# Side-chain substitutions in a nanobody designed against an archaeal UPF0033 protein

The starting design was a 124-residue nanobody (VHH) modelled against a UPF0033 domain-containing protein from Euryarchaeota. Nothing was measured at the bench: every structure and outcome here is a computational prediction.

Target sequence: MELKLKQIEDGVFELDVRGNACPFPQIYTELALKKIGDARLEIITDNPPSARDLPIVLKKRGYQVESEKEGDHWRIKIWK

Starting nanobody: EVQLVESGGGLVRAGGSLRLSCAASLRTFSGGILMRGWFRQDPGKEREFVAAIIIELGSPSYPDSVKGRFTISKDNARNAVYLQMNNLKPEDTAVYYCAVIVVNESTDKLYEYWGQGTQVTVSS

Here is the predicted structure of the unmutated complex.
């Protein structure tokens, strides 16, 4: 099981957690945040409970969050 | 290696409470702990997420089915994790498993450690 994390722009990373149910999208998100530091992160999930809950959890931790449904998945953008 | 041992399961009437415990029987995990948590499984079904503490800085996480009724907590001094289960319902009947997810920071590989499970039975 590997972290699907890639840099898509300078200072911006993408994390693909599609195919994962709770709590794994949050687990992978936490690991990605530890590795990228203050860079921006875009999370891709196809799990509706995670698409609902990740923005809530991340806002409580002080992140700015924008979430958008893109066809069959959500893209959750976070930054400080 | 690391072994996780669950205890505290049993038979309880609906509306009752149980407290599950999970202790590591060996030394602490090497590498970074990402998650300490509980899952449950009915025979013939897939394992269901119940509660997790995801890294020490994060809040506990619960699915809607147990939110407000179940509380996860930890005791770092005892290398233990607990699950307080209140207002139990027959649908909470399952084998409950303790789990730990660790990352090897050199390889970024995740490792899962599971207990043997403890039976919880909730009668109407």
């Amino acid at each position: 099981m590997e972290l699907k994390l890639k840099q898509i722009e300078d200072g911006v990373f993408e994390l693909d957690v599609r195919g994962n149910a709770c709590p794994f999208p949050q687990i992978y998100t936490e690991l990605a945040l530890k590795k990228i530091g203050d860079a921006r992160l875009e999370i891709i999930t196809d799990n509706p409970p995670s698409a609902r809950d990740l923005p809530i959890v991340l806002k409580k931790r002080g992140y700015q969050v924008e979430s958008e449904k893109e066809g069959d998945h959500w893209r959750i953008k976070i930054w400080k | 290696e690391v072994q996780l041992v669950e205890s505290g399961g049993g038979l309880v009437r609906a509306g009752g409470s149980l407290r599950l415990s999970c202790a590591a029987s060996l030394r602490t995990f090497s590498g970074g702990i990402l998650m300490r948590g509980w899952f449950r499984q009915d025979p013939g079904k897939e394992r269901e997420f119940v509660a997790a503490i995801i890294i020490e800085l994060g809040s506990p996480s619960y699915p809607d089915s147990v939110k407000g009724r179940f509380t996860i907590s930890k005791d770092n001094a005892r290398n233990a994790v607990y699950l307080q289960m209140n207002n139990l319902k027959p649908e909470d009947t399952a084998v409950y498993y303790c789990a730990v997810i660790v990352v090897n920071e050199s390889t970024d590989k995740l490792y899962e450690y599971w207990g043997q499970g403890t039976q919880v039975t909730v009668s109407s």

Residues are numbered sequentially along each chain, without an antibody numbering scheme.

The nanobody sat along a helical stretch of the target running from F24 to K35 and covered the loop just before it. Its framework residues F39 and F49 lay against target P23, with F49 also touching C22. From CDR1, L34 and M35 met target I27, and L34 reached L31 as well. I54 in CDR2 rested on target Q26 and I27.

In CDR3, I101 contacted target F24, V103 contacted target L31, and L110 lay against target M1 and Y28. Salt bridges joined binder D64 to target R52 and binder D108 to target K35.

Each variant below carried one substitution in the binder and was compared with the parent sequence, meaning the best design up to that point.

## 1. I54->Y

Substituting tyrosine at this CDR2 position increased predicted affinity. The isoleucine had touched target Q26 and I27, and the tyrosine kept both while extending to P23 and E30. Nearby, binder L57 gained contacts with target E30 and L58, plus a backbone hydrogen bond to E30.

The long aromatic side chain probably covered more of the helix face, and its reach may have helped settle the rest of CDR2 against the target. Y54 became part of the parent sequence.

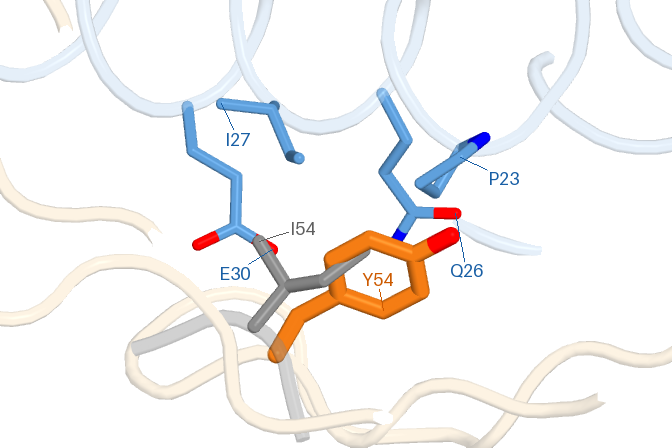
I54->Y beside target P23, Q26, I27 and E30, with the old side chain in gray, the new one in orange and target residues in blue. Here and below, any dashes link polar atoms that lie close in one sampled model; the text follows the consensus of the predictions, so the two can differ.

## 2. A52->L

With A52->L in CDR2, the modelled interaction got much weaker. Alanine had only grazed target P23, whereas leucine pressed against it. Elsewhere, binder L57 came off target L58, and binder K67 moved away from the similarly charged target R52.

Binder F39, F49 and Y54 already surrounded P23, so a plausible reading is that the extra bulk crowded this spot and shifted the binder. The parent sequence kept alanine.

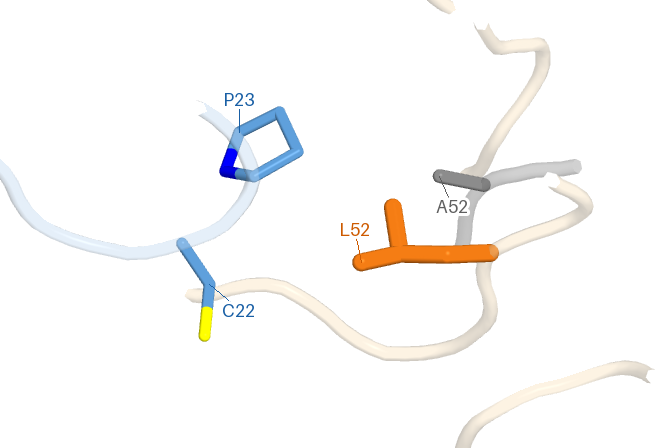
A52->L next to target C22 and P23.

## 3. E112->M

The CDR3 substitution E112->M was predicted to be harmless, though it brought no clear gain. Glutamate had made only glancing contact with target M1 and F24. Methionine settled against F24, while binder L57 lost a backbone hydrogen bond to target R61.

Methionine is a reasonable partner for an aromatic ring, but this contact apparently added little overall. The substitution was not carried forward.

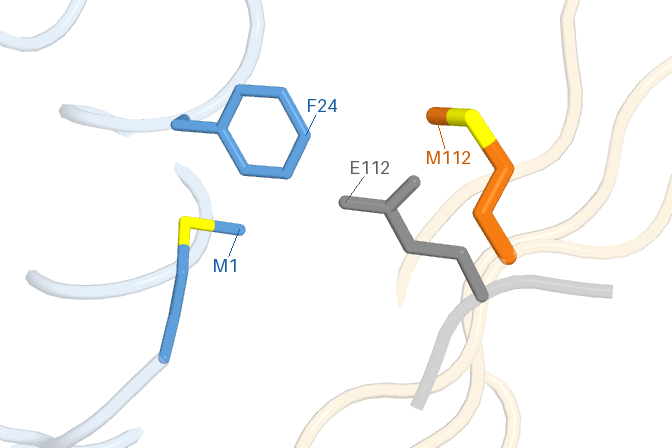
E112->M with target M1 and F24.

## 4. L57->Q

Glutamine in place of L57 in CDR2 made the nanobody less likely to bind, by the model. The leucine had lain against target E30, V57, L58 and R61, with backbone hydrogen bonds to E30 and R61. Glutamine merely brushed those last two residues, and neighbouring binder E56 also lost its backbone hydrogen bond to E30.

Leucine seemed to anchor the loop between two target helices, on a partly nonpolar surface that would suit an amide poorly. It stayed in place.

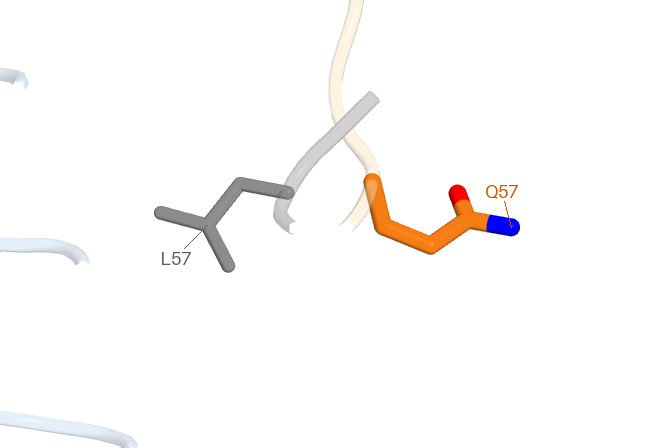
L57->Q, with the old binder laid onto the new pose and no target residue near enough to be drawn.

## 5. E56->I

E56->I, also in CDR2, gave a predicted gain. Both residues contacted target E30 and K34 and made backbone hydrogen bonds to target E30 and R61. The new contact appeared in CDR3, where binder E105 formed a salt bridge with target K34.

Removing a negative charge beside E30 may have relieved repulsion and left K34 free to pair with E105. Isoleucine could still lie along the aliphatic parts of both target side chains. I56 joined Y54 in the parent sequence.

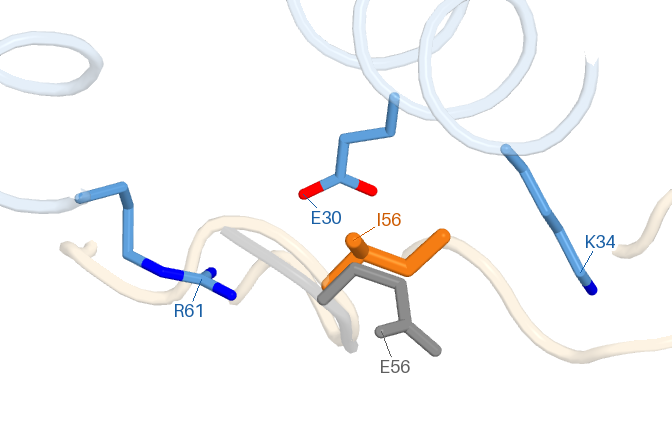
E56->I among target E30, K34 and R61.

## 6. G58->R

The modelled interaction got stronger when arginine replaced G58 in CDR2. Glycine had scarcely touched target E30 and R61. Arginine lay against R61, bringing two positive charges close together, and binder L57 lost its backbone hydrogen bond to that residue.

The contacts do not fully explain this result. Arginines can stack despite their charge, and replacing glycine can stiffen a loop, so either effect might have contributed. R58 was carried forward with Y54 and I56.

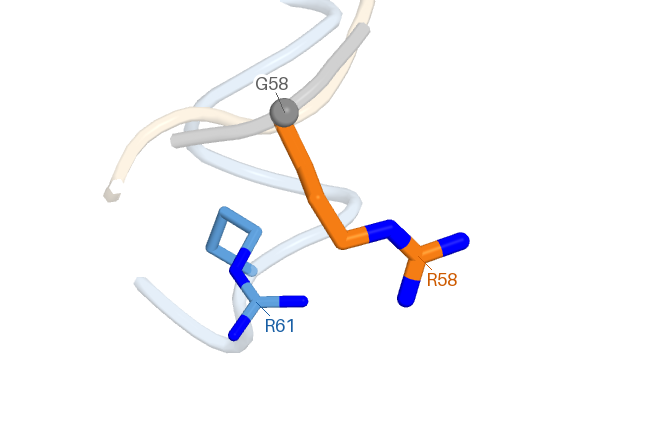
G58->R alongside target R61.

## 7. G31->L

Predicted affinity was essentially unchanged by G31->L in CDR1. Neither glycine nor leucine made a lasting contact with the target, so the added nonpolar surface had no evident partner.

Binder I56 lost its backbone hydrogen bond to target R61, which suggests that this bond mattered little on its own. The parent sequence retained glycine.

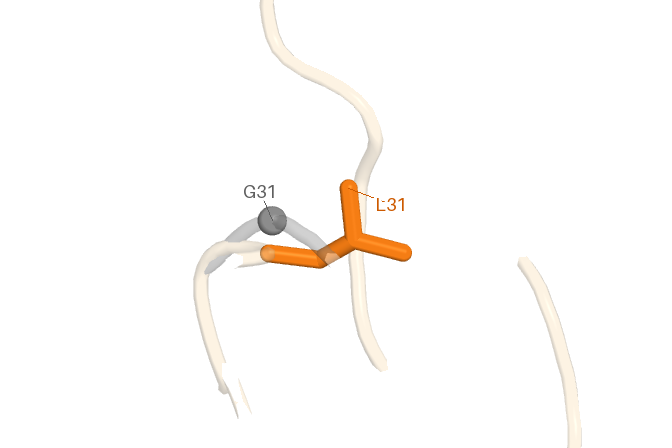
G31->L, with no target residue within drawing range.

## 8. I101->A

Trimming I101 in CDR3 to alanine was predicted to be harmful. Isoleucine had bridged target F24 and I27, while alanine kept only a faint contact with I27. Binder L110 and E112 picked up contacts with F24. In CDR2, L57 gained a contact with target R61 as I56 lost its backbone hydrogen bond there.

The small side chain probably left a gap in the hydrophobic patch that its neighbours could not properly fill. I101 was kept.

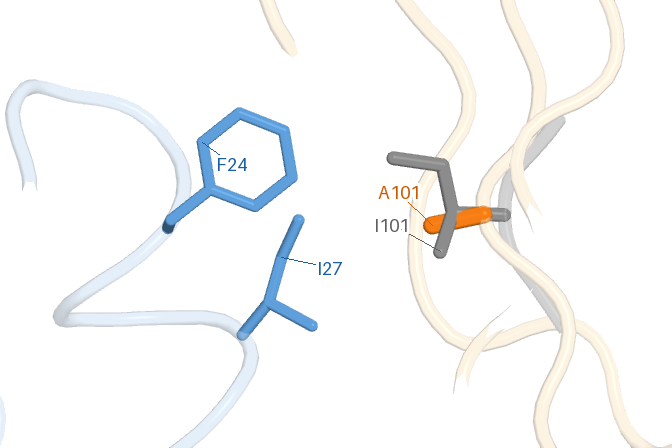
I101->A facing target F24 and I27.

## 9. I101->L

Leucine at the same position produced a large predicted loss. It still touched target I27 but no longer reached F24. Binder L34 also came away from target I27, and binder L110 from target Y28.

Leucine and isoleucine have the same composition but branch at different carbons. Alanine and leucine both gave up F24, which suggests that this site needed isoleucine's shape as well as its bulk. Leucine may have fared worse because it also disturbed the surrounding packing. The parent sequence was unchanged.

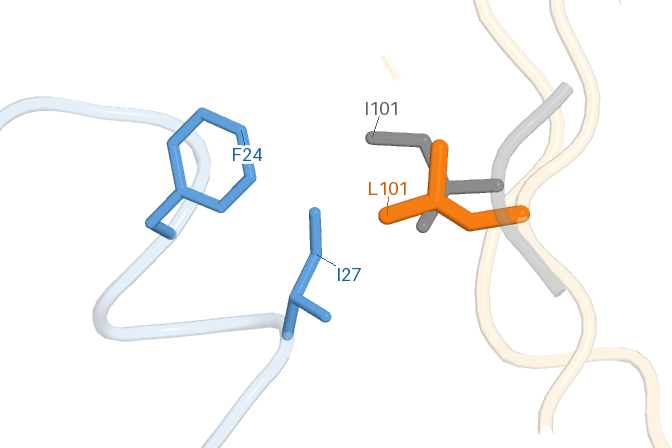
I101->L facing target F24 and I27.

## 10. I55->H

Predicted affinity decreased with I55->H in CDR2. The isoleucine had contributed a backbone hydrogen bond to target E30, and histidine left only a marginal contact there.

Because that bond came from the main chain, the side chain's role was probably indirect, with β-branched isoleucine helping to hold the loop in a suitable shape. Histidine was not adopted.

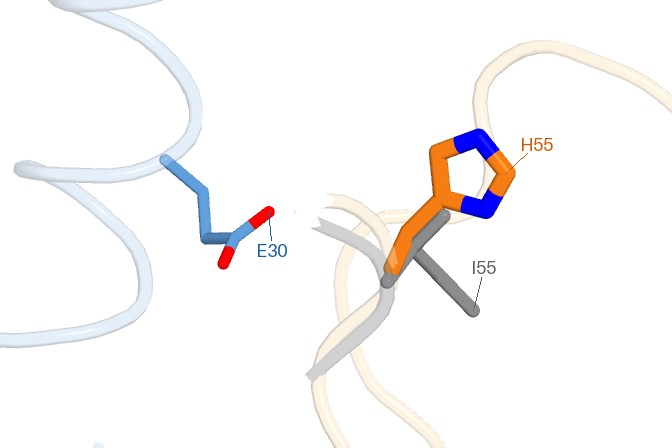
I55->H near target E30.

## 11. L110->E

By the model, the variant with L110->E in CDR3 was far less likely to bind. In the parent sequence, leucine rested on target I27 and Y28. Glutamate lost both and contacted target M1 instead.

A carboxylate is costly to bury against aliphatic and aromatic side chains, which may explain why it left this patch. L110 was retained.

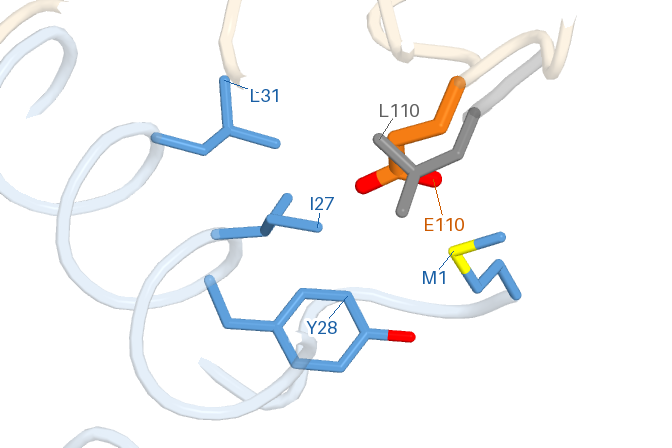
L110->E with target M1, I27, Y28 and L31.

## 12. I56->Y

Tyrosine at CDR2 position 56 weakened the modelled interaction. It kept isoleucine's side-chain contact and backbone hydrogen bond with target E30, but lost the contact with K34 and the backbone bond to R61. Binder I55 lost its own bond to E30. New contacts from binder L57 to target R61 and binder L110 to target F24 did not make up the difference.

Of glutamate, isoleucine and tyrosine, the compact nonpolar residue did best here, perhaps because the ring was too bulky to leave the loop's backbone aligned. I56 stayed.

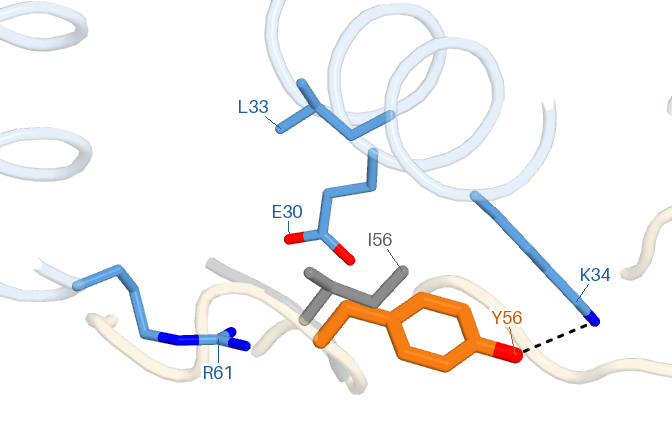
I56->Y among target E30, L33, K34 and R61.

## 13. L110->S

L110->S in CDR3 was predicted to be very harmful. Serine gave up leucine's contacts with target I27 and Y28 and only skimmed M1. Binder I101 also lost target F24, although binder L34 gained target L31.

Serine is uncharged, so charge alone was unlikely to account for the earlier glutamate result. Both substitutions removed a sizeable hydrophobic side chain from I27 and Y28, and that was the likelier common cause. The parent sequence kept leucine.

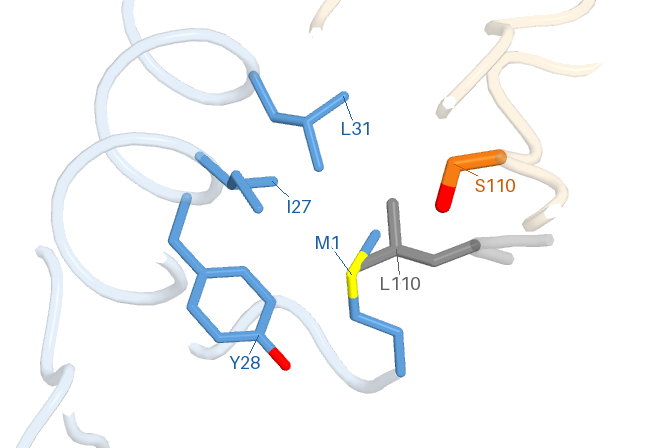
L110->S with target M1, I27, Y28 and L31.

## 14. L57->V

Shortening L57 in CDR2 to valine sharply decreased predicted affinity. In this parent sequence, leucine contacted target Q26, E30 and L58. Valine held on to E30, including the backbone hydrogen bond, but traded Q26 and L58 for the target's V57 and R61.

Nonpolar character was evidently not enough. Valine is a carbon shorter and probably could not reach as far between the helices. It was not carried forward.

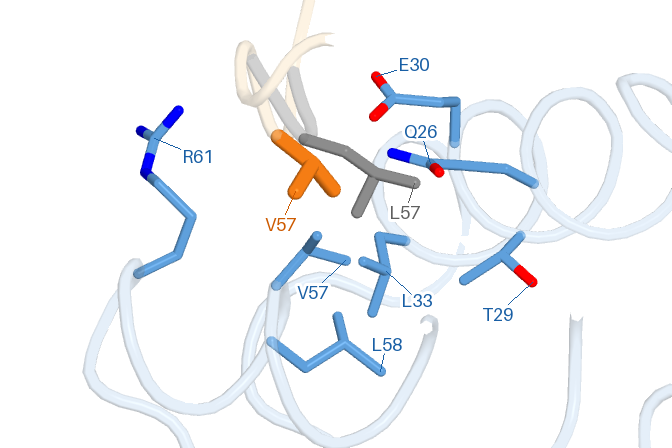
Binder L57->V with target Q26, T29, E30, L33, V57, L58 and R61.

## 15. M35->I

A predicted loss followed M35->I in CDR1. Isoleucine preserved methionine's contact with target I27 and added P23. Binder L57 gained target R61 and binder L110 gained target F24, but binder I55 lost its backbone hydrogen bond to target E30.

The added contacts give no clear explanation for the decline. Flexible methionine may have fitted beside I27 with less disturbance to CDR2, and it remained in the parent sequence.

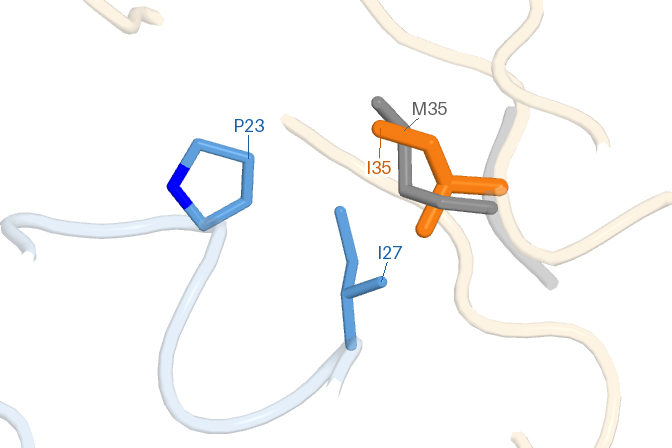
M35->I beside target P23 and I27.

## 16. L57->E

The modelled interaction became far weaker with glutamate at CDR2 position 57. Leucine's contacts with target Q26, E30 and L58 gave way to contacts with target V57 and R61. Binder residues 55, 56 and 57 all lost their backbone hydrogen bonds to E30, and I56 lost its bond to R61 too.

Repulsion from E30 probably helped displace the loop. Glutamine, valine and glutamate all lost target L58, consistent with a site that needed both leucine's length and its nonpolar tip. L57 was kept.

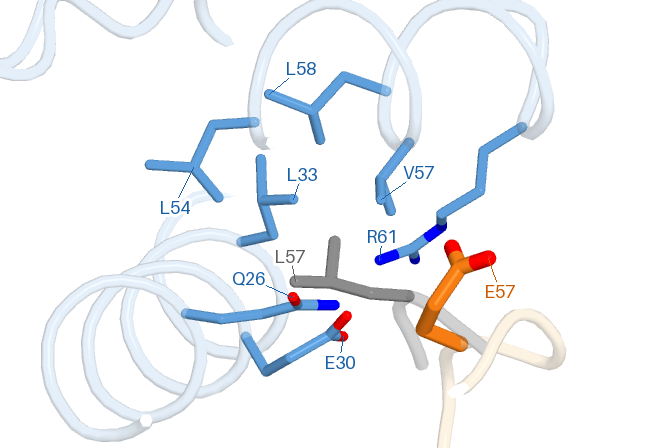
L57->E with target Q26, E30, L33, L54, V57, L58 and R61.

## The resulting design

The best design overall was variant 6, which combined I54->Y, E56->I and G58->R, all in CDR2. The model placed its interface with confidence and rated it far more likely to bind than the starting nanobody.

Final sequence: EVQLVESGGGLVRAGGSLRLSCAASLRTFSGGILMRGWFRQDPGKEREFVAAIYIILRSPSYPDSVKGRFTISKDNARNAVYLQMNNLKPEDTAVYYCAVIVVNESTDKLYEYWGQGTQVTVSS

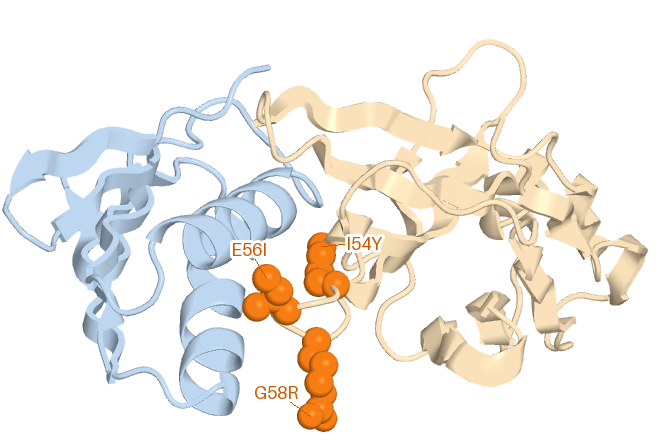
The whole final complex, with the target in pale blue, the binder in pale orange and side chains that differ from the start as orange spheres.

## What this target wants from a binder

The predictions favored closely fitted hydrophobic side chains over target F24, I27 and Y28: isoleucine at binder position 101, leucine at 110 and methionine at 35. Around target P23, they favored tyrosine at 54 and a small alanine at 52. Binder F39, F49, L34 and V103 added nonpolar contacts but were never varied.

The other main anchor was CDR2, whose backbone at positions 55 to 57 hydrogen-bonded to target E30. Here the model preferred isoleucine at 55 and 56, leucine at 57 reaching target L58, and arginine over glycine at 58. Salt bridges from binder D64, E105 and D108 met target R52, K34 and K35, respectively, though those binder residues were not substituted.

The changes to avoid, by these predictions, were acidic residues at 56 or 57, polar residues at 57 or 110, a smaller residue at 101, and bulky ones such as leucine at 52, histidine at 55 or tyrosine at 56. Even the conservative I101->L and L57->V caused large predicted losses, so the model favored side chains of the right shape as well as the right chemistry.